The target is a putative bacterial pyruvate, phosphate dikinase regulatory protein, or possibly one domain of it. The site is mostly helical, with one stretch presenting tyrosine, valine, methionine and leucine side chains, another running from a loop arginine through a proline to a glutamine, and an isoleucine and a glutamate nearby.

Target sequence: MASLPRKLKIIIISDGTGETATAISRAIMTQFPDREVYFTRFKNVRTTEQVDAIFTEAAIHHDLIIYTIVTSELRDYIGDVARNRHVRALDLIGHALTAFSNYFEQEPKSEPGLLHAVNDDYFKRVAAMEFTLNHDDGRNLETLSLADVVLIGISRTGKTPLSVYLSQHGVKVVNVPLIKGTEIPESLFQIDQRKIFALTINPDALLEIRRKRLTTLGASNHTGDYAEQSKVIEELEWANDLFSENKRWPIFNVTDKAIEETASEILRLLNMRKNNIFKQSKRNEERED

Starting minibinder: RDRDRDRDRDRDRERNRRTPRIIVRKAKKLFKEALEDGGITEEDLEAFTSNLDEFLEFAEIFM

Here is the predicted structure of the unmutated complex.
């Protein structure tokens, strides 16, 4: 039966962005294709004063209020105001929160914006991975200062898989290979030196990795054991001398460590630096009126 | 009201879903090359690939 094509006017009250309530409402409206809906969204609603203003200034001109509020006190307040003012209201999340709370036998976190925080983390990880893949093996050094971490080290210290692993955690990485006999890029010395993380490895472990690679390629070096050991020692000594001349560079020995272990060490150091900045910022906010 | 902002979000969501697939493909290639060169183990490759697949699955569920 055709009814009047009246646009349904809905207020969305959200303690976050309102995207959840909007998405659910749009999904529902696909079942009523000859109907139109107009949404007025009130975002970041956290106080009873904000609720009162919405009901005083806007609710009388709308057909329905839909709300997604994770804190029970404000959610109950909205329900009470709606009843007292005879406004139709729909709580999209409270029943579900109660049902899951009863099932899990635990209280919900009741922290607004948790879904938005998950999305921000995702975008940070995507950006970091894209950046890191574009800066592998010394490429695009013009943007070196945008990196969170610059990995340096000789061949077979695991720079590439480590950089990709770190980027999955939202860290922008640039790899700068160290090759004995070539010049070190000048731009490396022009950035914040605390961002430069040096990788080293014990000589015996490096010799084993290189011998395994030769075996995999079908090559055998019968006459070069002493010369190969001497070259490995010279290369490591050269790299370690460079690191000792640049004492602001944190040094990580990767011997007998999984890449996840080395990554965890780096992430802990970065987190310590971030926490110091956060503490200073929080003190400033508390001192401001 | 918010019509232009809603269209911009829809275009961003579509781009955001395609971009992670490209990134994951490139990262898997680099992990495979590291395995072939002896820089990681087969166990490492399996773990790293699983992490990338979980990241991609998250993107498709929540984006």
């Amino acid at each position: 039966m055709a009814s009047l094509p009246r646009k349904l006017k809905i207020i969305i009250i959200s303690d976050g962005t309102g995207e959840t309530a909007t998405a659910i409402s749009r999904a529902i409206m696909t079942q009523f294709p000859d109907r139109e809906v107009y949404f007025t969204r009130f975002k970041n609603v956290r106080t009873t004063e904000q609720v009162d203003a919405i009901f005083t200034e806007a609710a009388i001109h709308h057909d329905l209020i839909i709300y997604t509020i994770v804190t029970s006190e404000l959610r109950d307040y909205i329900g009470d105001v709606a009843r007292n003012r005879h406004v139709r209201a729909l709580d999209l999340i409270g029943h579900a929160l109660t049902a899951f709370s009863n099932y899990f036998e635990q209280e919900p976190k009741s922290e607004p914006g948790l879904l938005h925080a998950v999305n921000d983390d995702y975008f940070k990880r995507v950006a970091a991975m894209e950046f890191t893949l574009n800066h592998d093996d010394g490429r695009n050094l013009e943007t070196l200062s945008l990196a969170d971490v610059v990995l340096i080290g000789i061949s077979r210290t695991g720079k590439t898989p480590l950089s990709v692993y770190l980027s999955q955690h939202g860290v922008k990485v640039v790899n700068v290979p160290l090759i004995k006999g070539t010049e070190i890029p000048e731009s490396l010395f022009q950035i914040d030196q605390r961002k430069i993380f040096a990788l080293t490895i014990n000589p015996d472990a490096l010799l084993e990795i290189r011998r395994k690679r030769l075996t995999t390629l079908g090559a055998s070096n019968h006459t070069g054991d002493y010369a190969e050991q001497s070259k490995v020692i010279e290369e490591l000594e050269w790299a370690n001398d460079l690191f000792s001349e640049n004492k602001r560079w944190p040094i990580f020995n990767v011997t007998d460590k999984a890449i996840e272990e080395t990554a965890s060490e780096i992430l802990r150091l970065l987190n310590m630096r971030k926490n110091n900045i956060f503490k200073q910022s929080k003190r400033n906010e508390e001192r401001e009126d | 009201r918010d019509r232009d902002r809603d269209r911009d979000r829809d275009r961003d969501r579509e781009r955001n879903r395609r971009t992670p697939r490209i990134i994951v493909r490139k990262a898997k290639k680099l992990f495979k090359e590291a395995l072939e060169d002896g820089g990681i183990t087969e166990e490492d490759l399996e773990a790293f690939t699983s992490n990338l697949d979980e990241f991609l699955e998250f993107a498709e569920i929540f984006m």

All structures and binding effects described here are computational predictions, with no measurement behind them. The binder has 63 residues and meets the site with two helices and the loop between them. Substitutions are always in the binder, and every residue mentioned with a number above 100 is the target's. Each candidate is built on, and compared with, the best design so far, called the reference.

The first candidate is F31R+A47L. Phe31, on the binder's first helix, rests against the target's Pro161 and Val164, while Ala47, on the second, only grazes Glu260. It ranks worse, and the complex cannot be modelled with confidence. A charged arginine probably suits that nonpolar patch poorly, although the larger leucine could also contribute.

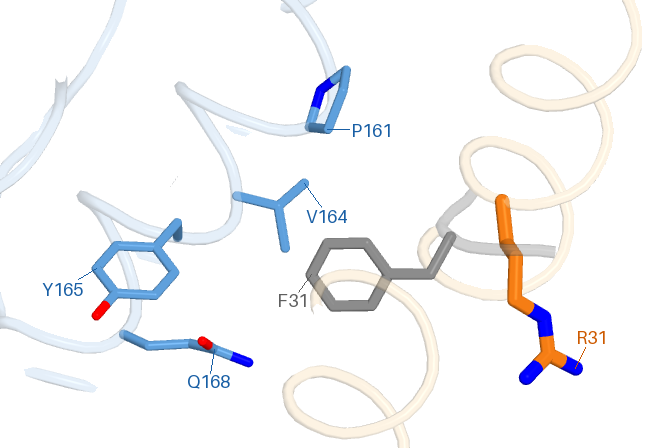
F31R near Pro161, Val164, Tyr165 and Gln168, with the old side chain gray, the new one orange and target residues blue. These views use one predicted model apiece and draw its polar contacts as dashes; the description keeps to bonds found in a majority of the models.

L30I changes a first-helix leucine that touches Leu133, Thr160 and Val164. Predicted binding is improved, and this becomes the reference. Ile30 keeps Thr160 and Val164 but trades Leu133 for Pro161, which the binder's Ile40 stops touching. The two side chains are equal in size and both hydrophobic, so the gain presumably comes from shape, with branching nearer the backbone fitting this surface better.

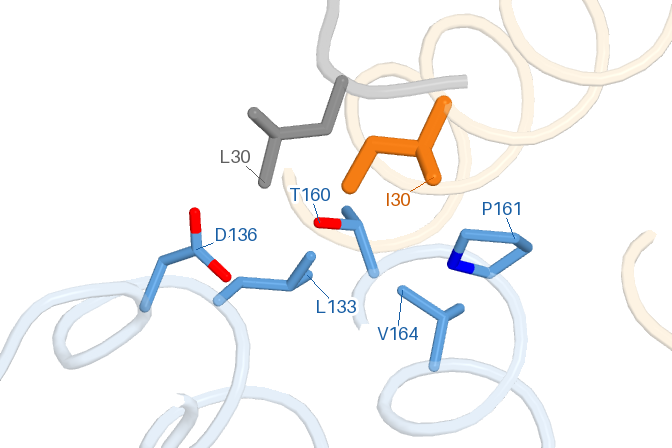
L30I among the target's Leu133, Asp136, Thr160, Pro161 and Val164.

In D37N+L52R+A59L, the first-helix Asp37 starts out salt-bridged to Arg156 and Arg213. On the second helix, Leu52 lies against Gln168 and Ala59 against Tyr122. The candidate is predicted to bind much more weakly, and no reliable pose emerges. Neutral asparagine cannot form those salt bridges, but the new charge at 52 or the bulk at 59 could matter as much.

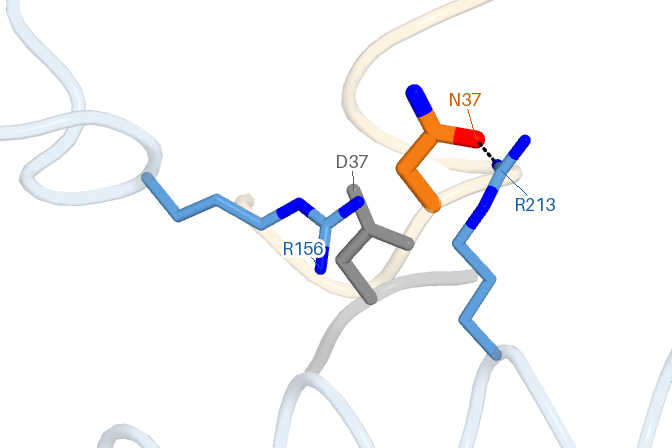
D37N beside the target's Arg156 and Arg213.

K26R replaces a first-helix lysine lying along Leu133. Predicted binding is essentially unchanged, so Lys26 stays. The arginine keeps that contact and adds hydrogen bonds to the Leu133 backbone and to Asn134. Such bonds may gain little if they merely replace bonds to water.

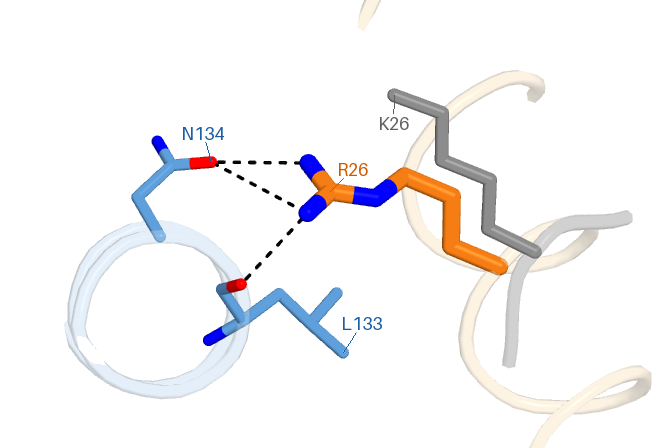
K26R with Leu133 and Asn134, the old binder superposed on the new pose.

R1I+F31D pairs the N-terminal Arg1, which has no lasting contact with the target, with the Phe31 that covers Pro161 and Val164. This underperforms badly in silico and leaves the binder's placement uncertain. Asp31 is the likelier cause, since it removes the ring and brings a short, charged group to a nonpolar surface.

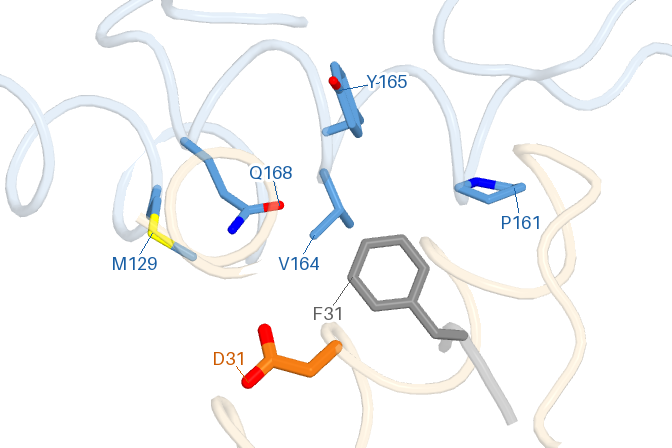
F31D near Pro161, Val164, Tyr165 and Gln168, the variant superposed on the earlier design's pose.

A27S+F31Y+D44Q alters Ala27, which brushes Met129 and Val164, the Phe31 ring on Pro161 and Val164, and the second-helix Asp44, which sits close to the like charge of Glu260. The combination ranks better and is carried forward whole. Tyr31 preserves the ring contacts and hydrogen-bonds to Gln168 and the Tyr165 backbone. Gln44 lies against Glu260 and hydrogen-bonds to it, replacing a probable repulsion. Ser27 remains peripheral, and the binder's Ile23 picks up Val126. Both the tyrosine and the glutamine make chemical sense, but their shares of the gain cannot be separated.

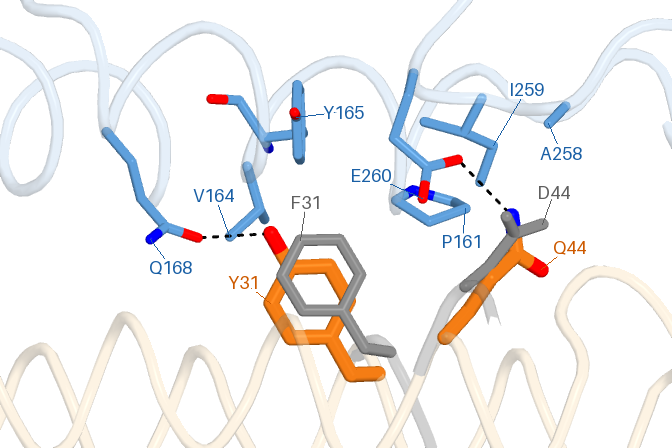
F31Y and D44Q, with the target's Pro161, Val164, Tyr165, Gln168, Ala258, Ile259 and Glu260.

F48I acts on a second-helix phenylalanine that contacts Tyr165 and Glu260. The substitution is predicted to impair binding. Ile48 still reaches both and adds Ile259, while Gln44 comes against Ala258 and loses its hydrogen bond to Glu260. A broad ring may fit beside Tyr165 better than a branched chain does, and may help hold the neighbouring residues in position.

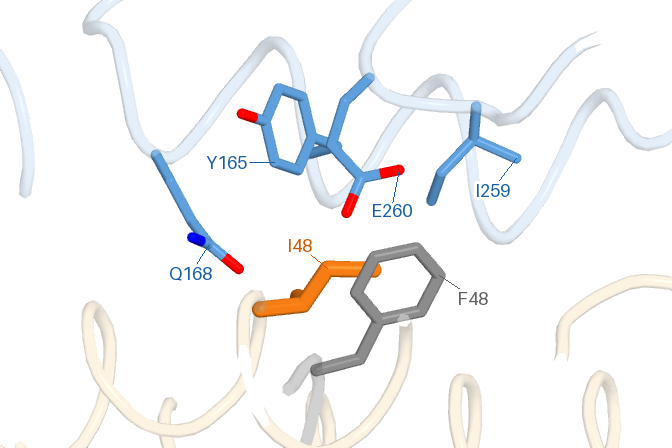
F48I with the target's Tyr165, Gln168, Ile259 and Glu260.

I23N+L52M involves Ile23, which sits on the first helix against Val126, Met129, Glu130 and Leu133, and Leu52, next to Gln168. Predicted binding is sharply reduced, with no trustworthy model of the complex. Methionine is a fairly conservative replacement, so suspicion falls mainly on putting a polar amide into the largely hydrophobic seat of Ile23.

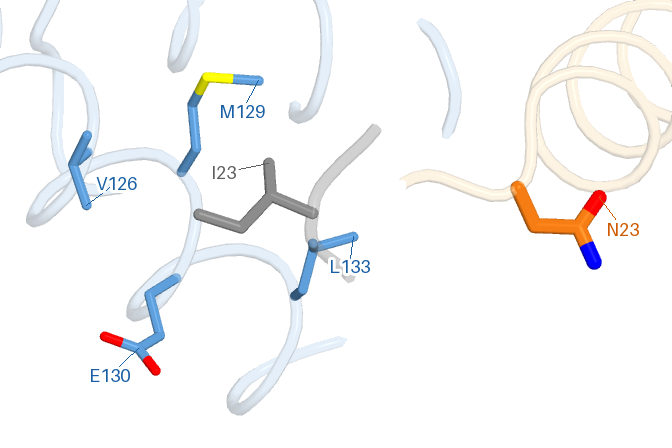
I23N with Val126, Met129, Glu130 and Leu133, the variant superposed on the earlier design's pose.

With P20A+D37S+F48L, the residues replaced are Pro20, at the fringe of Tyr122, Asp37, salt-bridged to Arg156, and Phe48, against Tyr165 and Glu260. The result ranks far worse. Ala20 is as marginal as the proline, Ser37 merely skims Ile209 and Arg213, and Leu48 retains only Tyr165. The hydrogen bond from Gln44 to Glu260 disappears again. Losing the salt bridge and the ring together could account for the size of the drop.

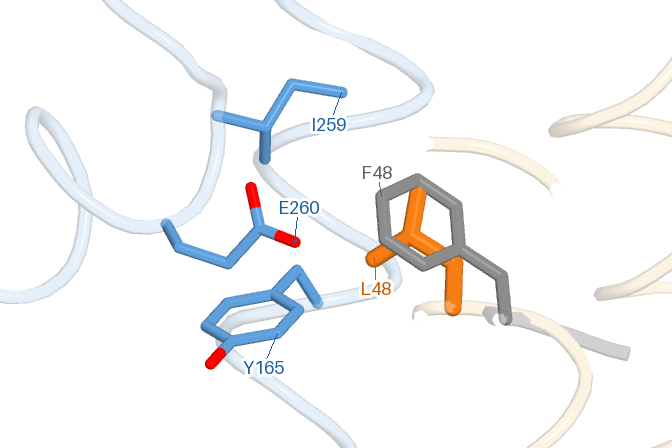
F48L with the target's Tyr165, Ile259 and Glu260.

F48H+F58Y+M63W changes Phe48 on Tyr165 and Glu260, Phe58 on Val118 and Tyr122, and the C-terminal Met63 on Asn119, Tyr122 and Phe123. Much weaker binding is predicted. His48 keeps its neighbours, adds Ile259 and hydrogen-bonds to Glu260, and Tyr58 touches what the phenylalanine did. Trp63 loses Asn119, and Ile23 loses Val126. These modest shifts do not explain so large a decline, though histidine may be too small and polar for position 48.

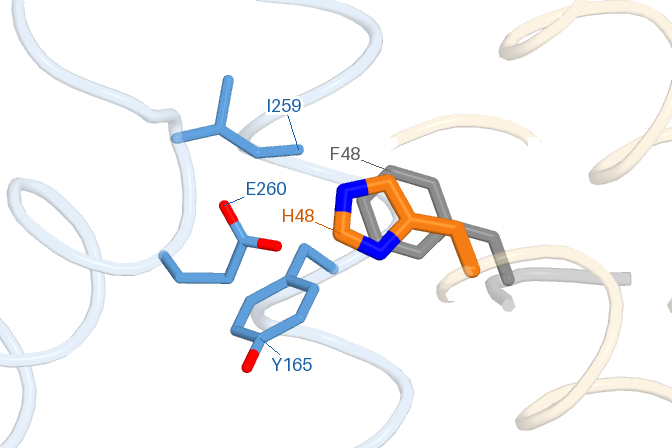
F48H with the target's Tyr165, Ile259 and Glu260.

G39E+A59G replaces Gly39, a loop residue in faint contact with Ile259, and Ala59, which leans on Tyr122. It outperforms the reference in silico and takes its place. Glu39 lightly touches Arg156, Gly158, Pro161 and Ile259, Gly59 hardly reaches Tyr122, and Ile23 gives up Val126. The contacts offer no clear explanation. A negative charge near Arg156 could help, although no salt bridge appears, and so could extra room beside Tyr122.

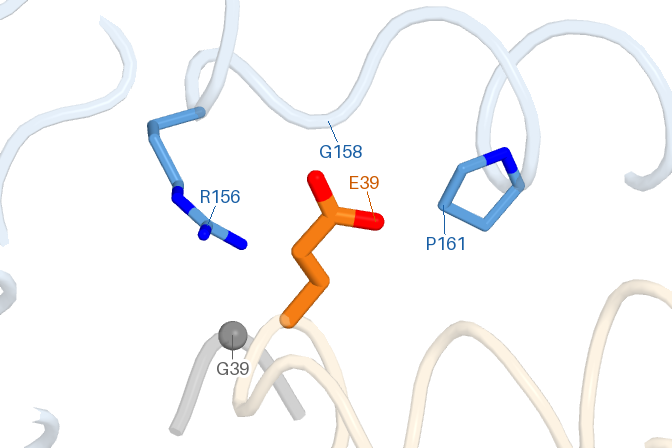
G39E near the target's Arg156, Gly158 and Pro161.

K26R returns on this new background, where Lys26 still lies along Leu133. The candidate ranks about level with the reference and is not adopted. Arginine again keeps Leu133 and hydrogen-bonds to its backbone and to Asn134. Either long, basic side chain seems adequate here.

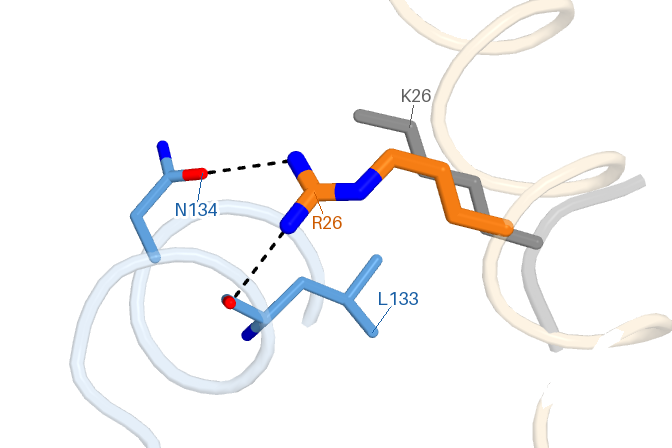
K26R beside the target's Leu133 and Asn134.

Y31F+G59L takes the hydroxyl off Tyr31, which hydrogen-bonds to Gln168 and the Tyr165 backbone, and enlarges Gly59 at the edge of Tyr122. Predicted binding is reduced. Phe31 holds on to Pro161 and Val164 but cannot make the hydrogen bonds, while Leu59 gains contact with Tyr122 and Val126. This fits a useful role for the hydroxyl, a preference for a small residue at 59, or both.

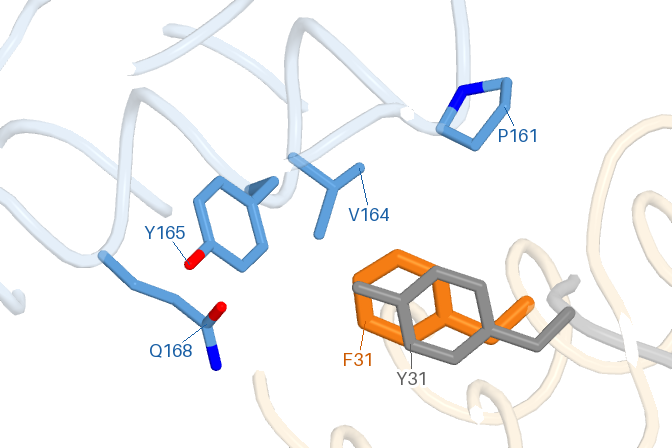
Y31F with the target's Pro161, Val164, Tyr165 and Gln168.

R17L+A34E+F48G changes Arg17, which has no persistent target contact, Ala34, on the first helix against Pro161, and Phe48, against Tyr165 and Glu260. It falls far behind in silico, and its binding mode is unresolved. Glutamate probably crowds a spot that holds only a methyl group, while glycine strips away the ring at 48 and may destabilize the second helix. Either could be enough.

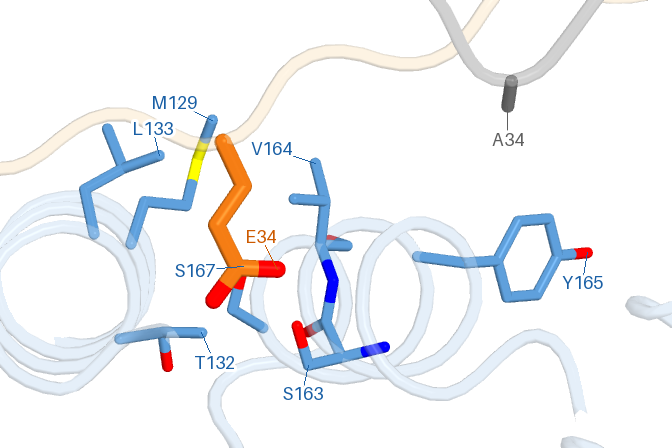
A34E with Met129, Thr132, Leu133, Val164 and Tyr165, the variant superposed on the earlier design's pose.

In D2Q+Y31R+L52F, Asp2 has no steady partner on the target, Tyr31 spans Pro161, Val164, Tyr165 and Gln168, and Leu52 adjoins Gln168. The set is predicted to impair binding severely, and the model gives no dependable placement. Arginine at 31 again accompanies a decline, plausibly because it cannot stand in for the ring, though Phe52 might also crowd Gln168.

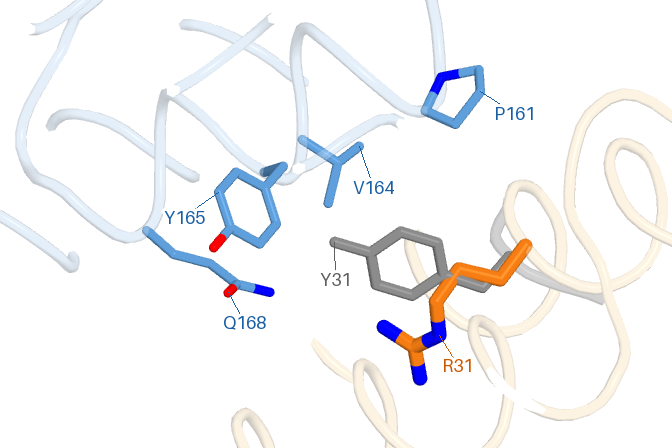
Y31R near the target's Pro161, Val164, Tyr165 and Gln168.

N16L alters a first-helix asparagine that touches Phe123 in the starting design but has no stable contact in the present reference. Predicted binding stays about the same, and Asn16 is kept. The leucine finds no lasting partner either, so its hydrophobic surface apparently goes unused.

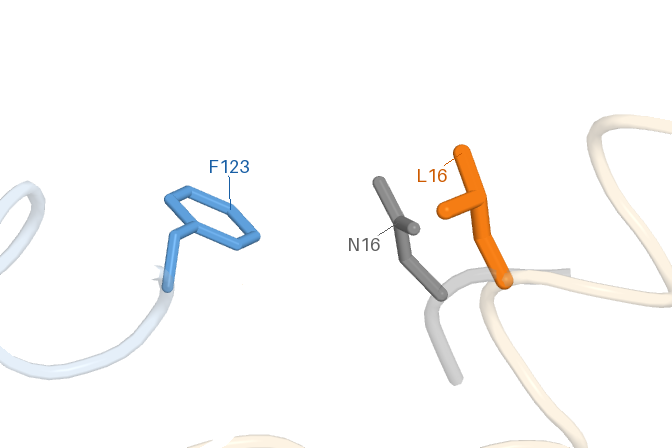
N16L and the target's Phe123.

Y31N+L52I replaces Tyr31, with its ring on Pro161 and Val164 and its hydrogen bonds to Tyr165 and Gln168, along with Leu52 beside Gln168. This candidate ranks much worse. Asn31 scarcely reaches the proline and valine and makes none of those hydrogen bonds, whereas Ile52 keeps Gln168. Elsewhere, Glu39 settles against Arg156, Phe48 gains Ile259, and Ile40 moves from Ile259 to Pro161. The likeliest reading is that asparagine is too short and polar to do the tyrosine's job, and the surrounding adjustments do not compensate.

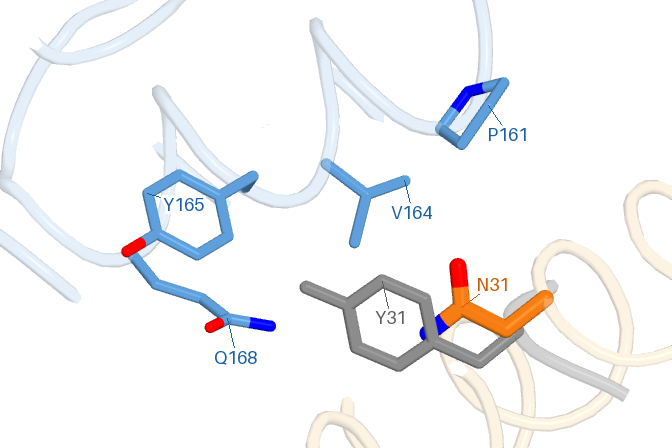
Y31N with the target's Pro161, Val164, Tyr165 and Gln168.

The best design overall is the reference established by G39E+A59G, carrying A27S+L30I+F31Y+G39E+D44Q+A59G relative to the start. It ranks far better than the starting binder, and its interface is predicted with confidence.

Final sequence: RDRDRDRDRDRDRERNRRTPRIIVRKSKKIYKEALEDGEITEEQLEAFTSNLDEFLEFGEIFM

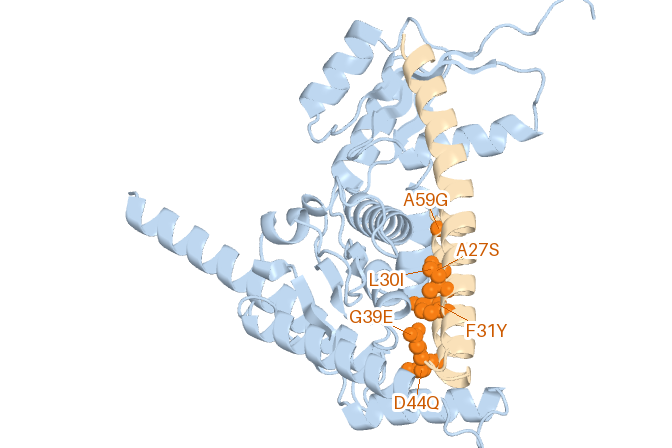
The whole final complex, with the target pale blue, the binder pale orange and side chains that differ from the start as orange spheres.

For this target, the predictions favor a hydrophobic binder face with a few well-placed polar groups. On the first helix, that means isoleucine at 30 against Thr160 and Val164, and an aromatic ring at 31 over Pro161 and Val164, preferably tyrosine, which also reaches Gln168 and the Tyr165 backbone. Ile23 supplies a nonpolar partner for Met129 and Leu133, Ala34 a small one for Pro161, and lysine or arginine serves at 26. In the loop, Ile40 meets Ile259.

On the second helix, the predictions favor phenylalanine at 48 beside Tyr165 and, on less direct evidence, neutral glutamine at 44 facing Glu260 and a small residue at 59. Leu52 covers Gln168, while Phe55, Phe58 and Met63 surround Tyr122. Their own requirements are less certain, since Phe55 is never varied and the others change only in combinations.

The substitutions to avoid are charged or short polar residues at 31 and loss of the phenylalanine at 48. More tentatively, the same goes for a polar residue at 23, a large charged one at 34 and removal of Asp37, although its salt bridge is not among the final design's contacts. Extra contacts alone, such as the hydrogen bonds of arginine at 26, need not improve predicted binding.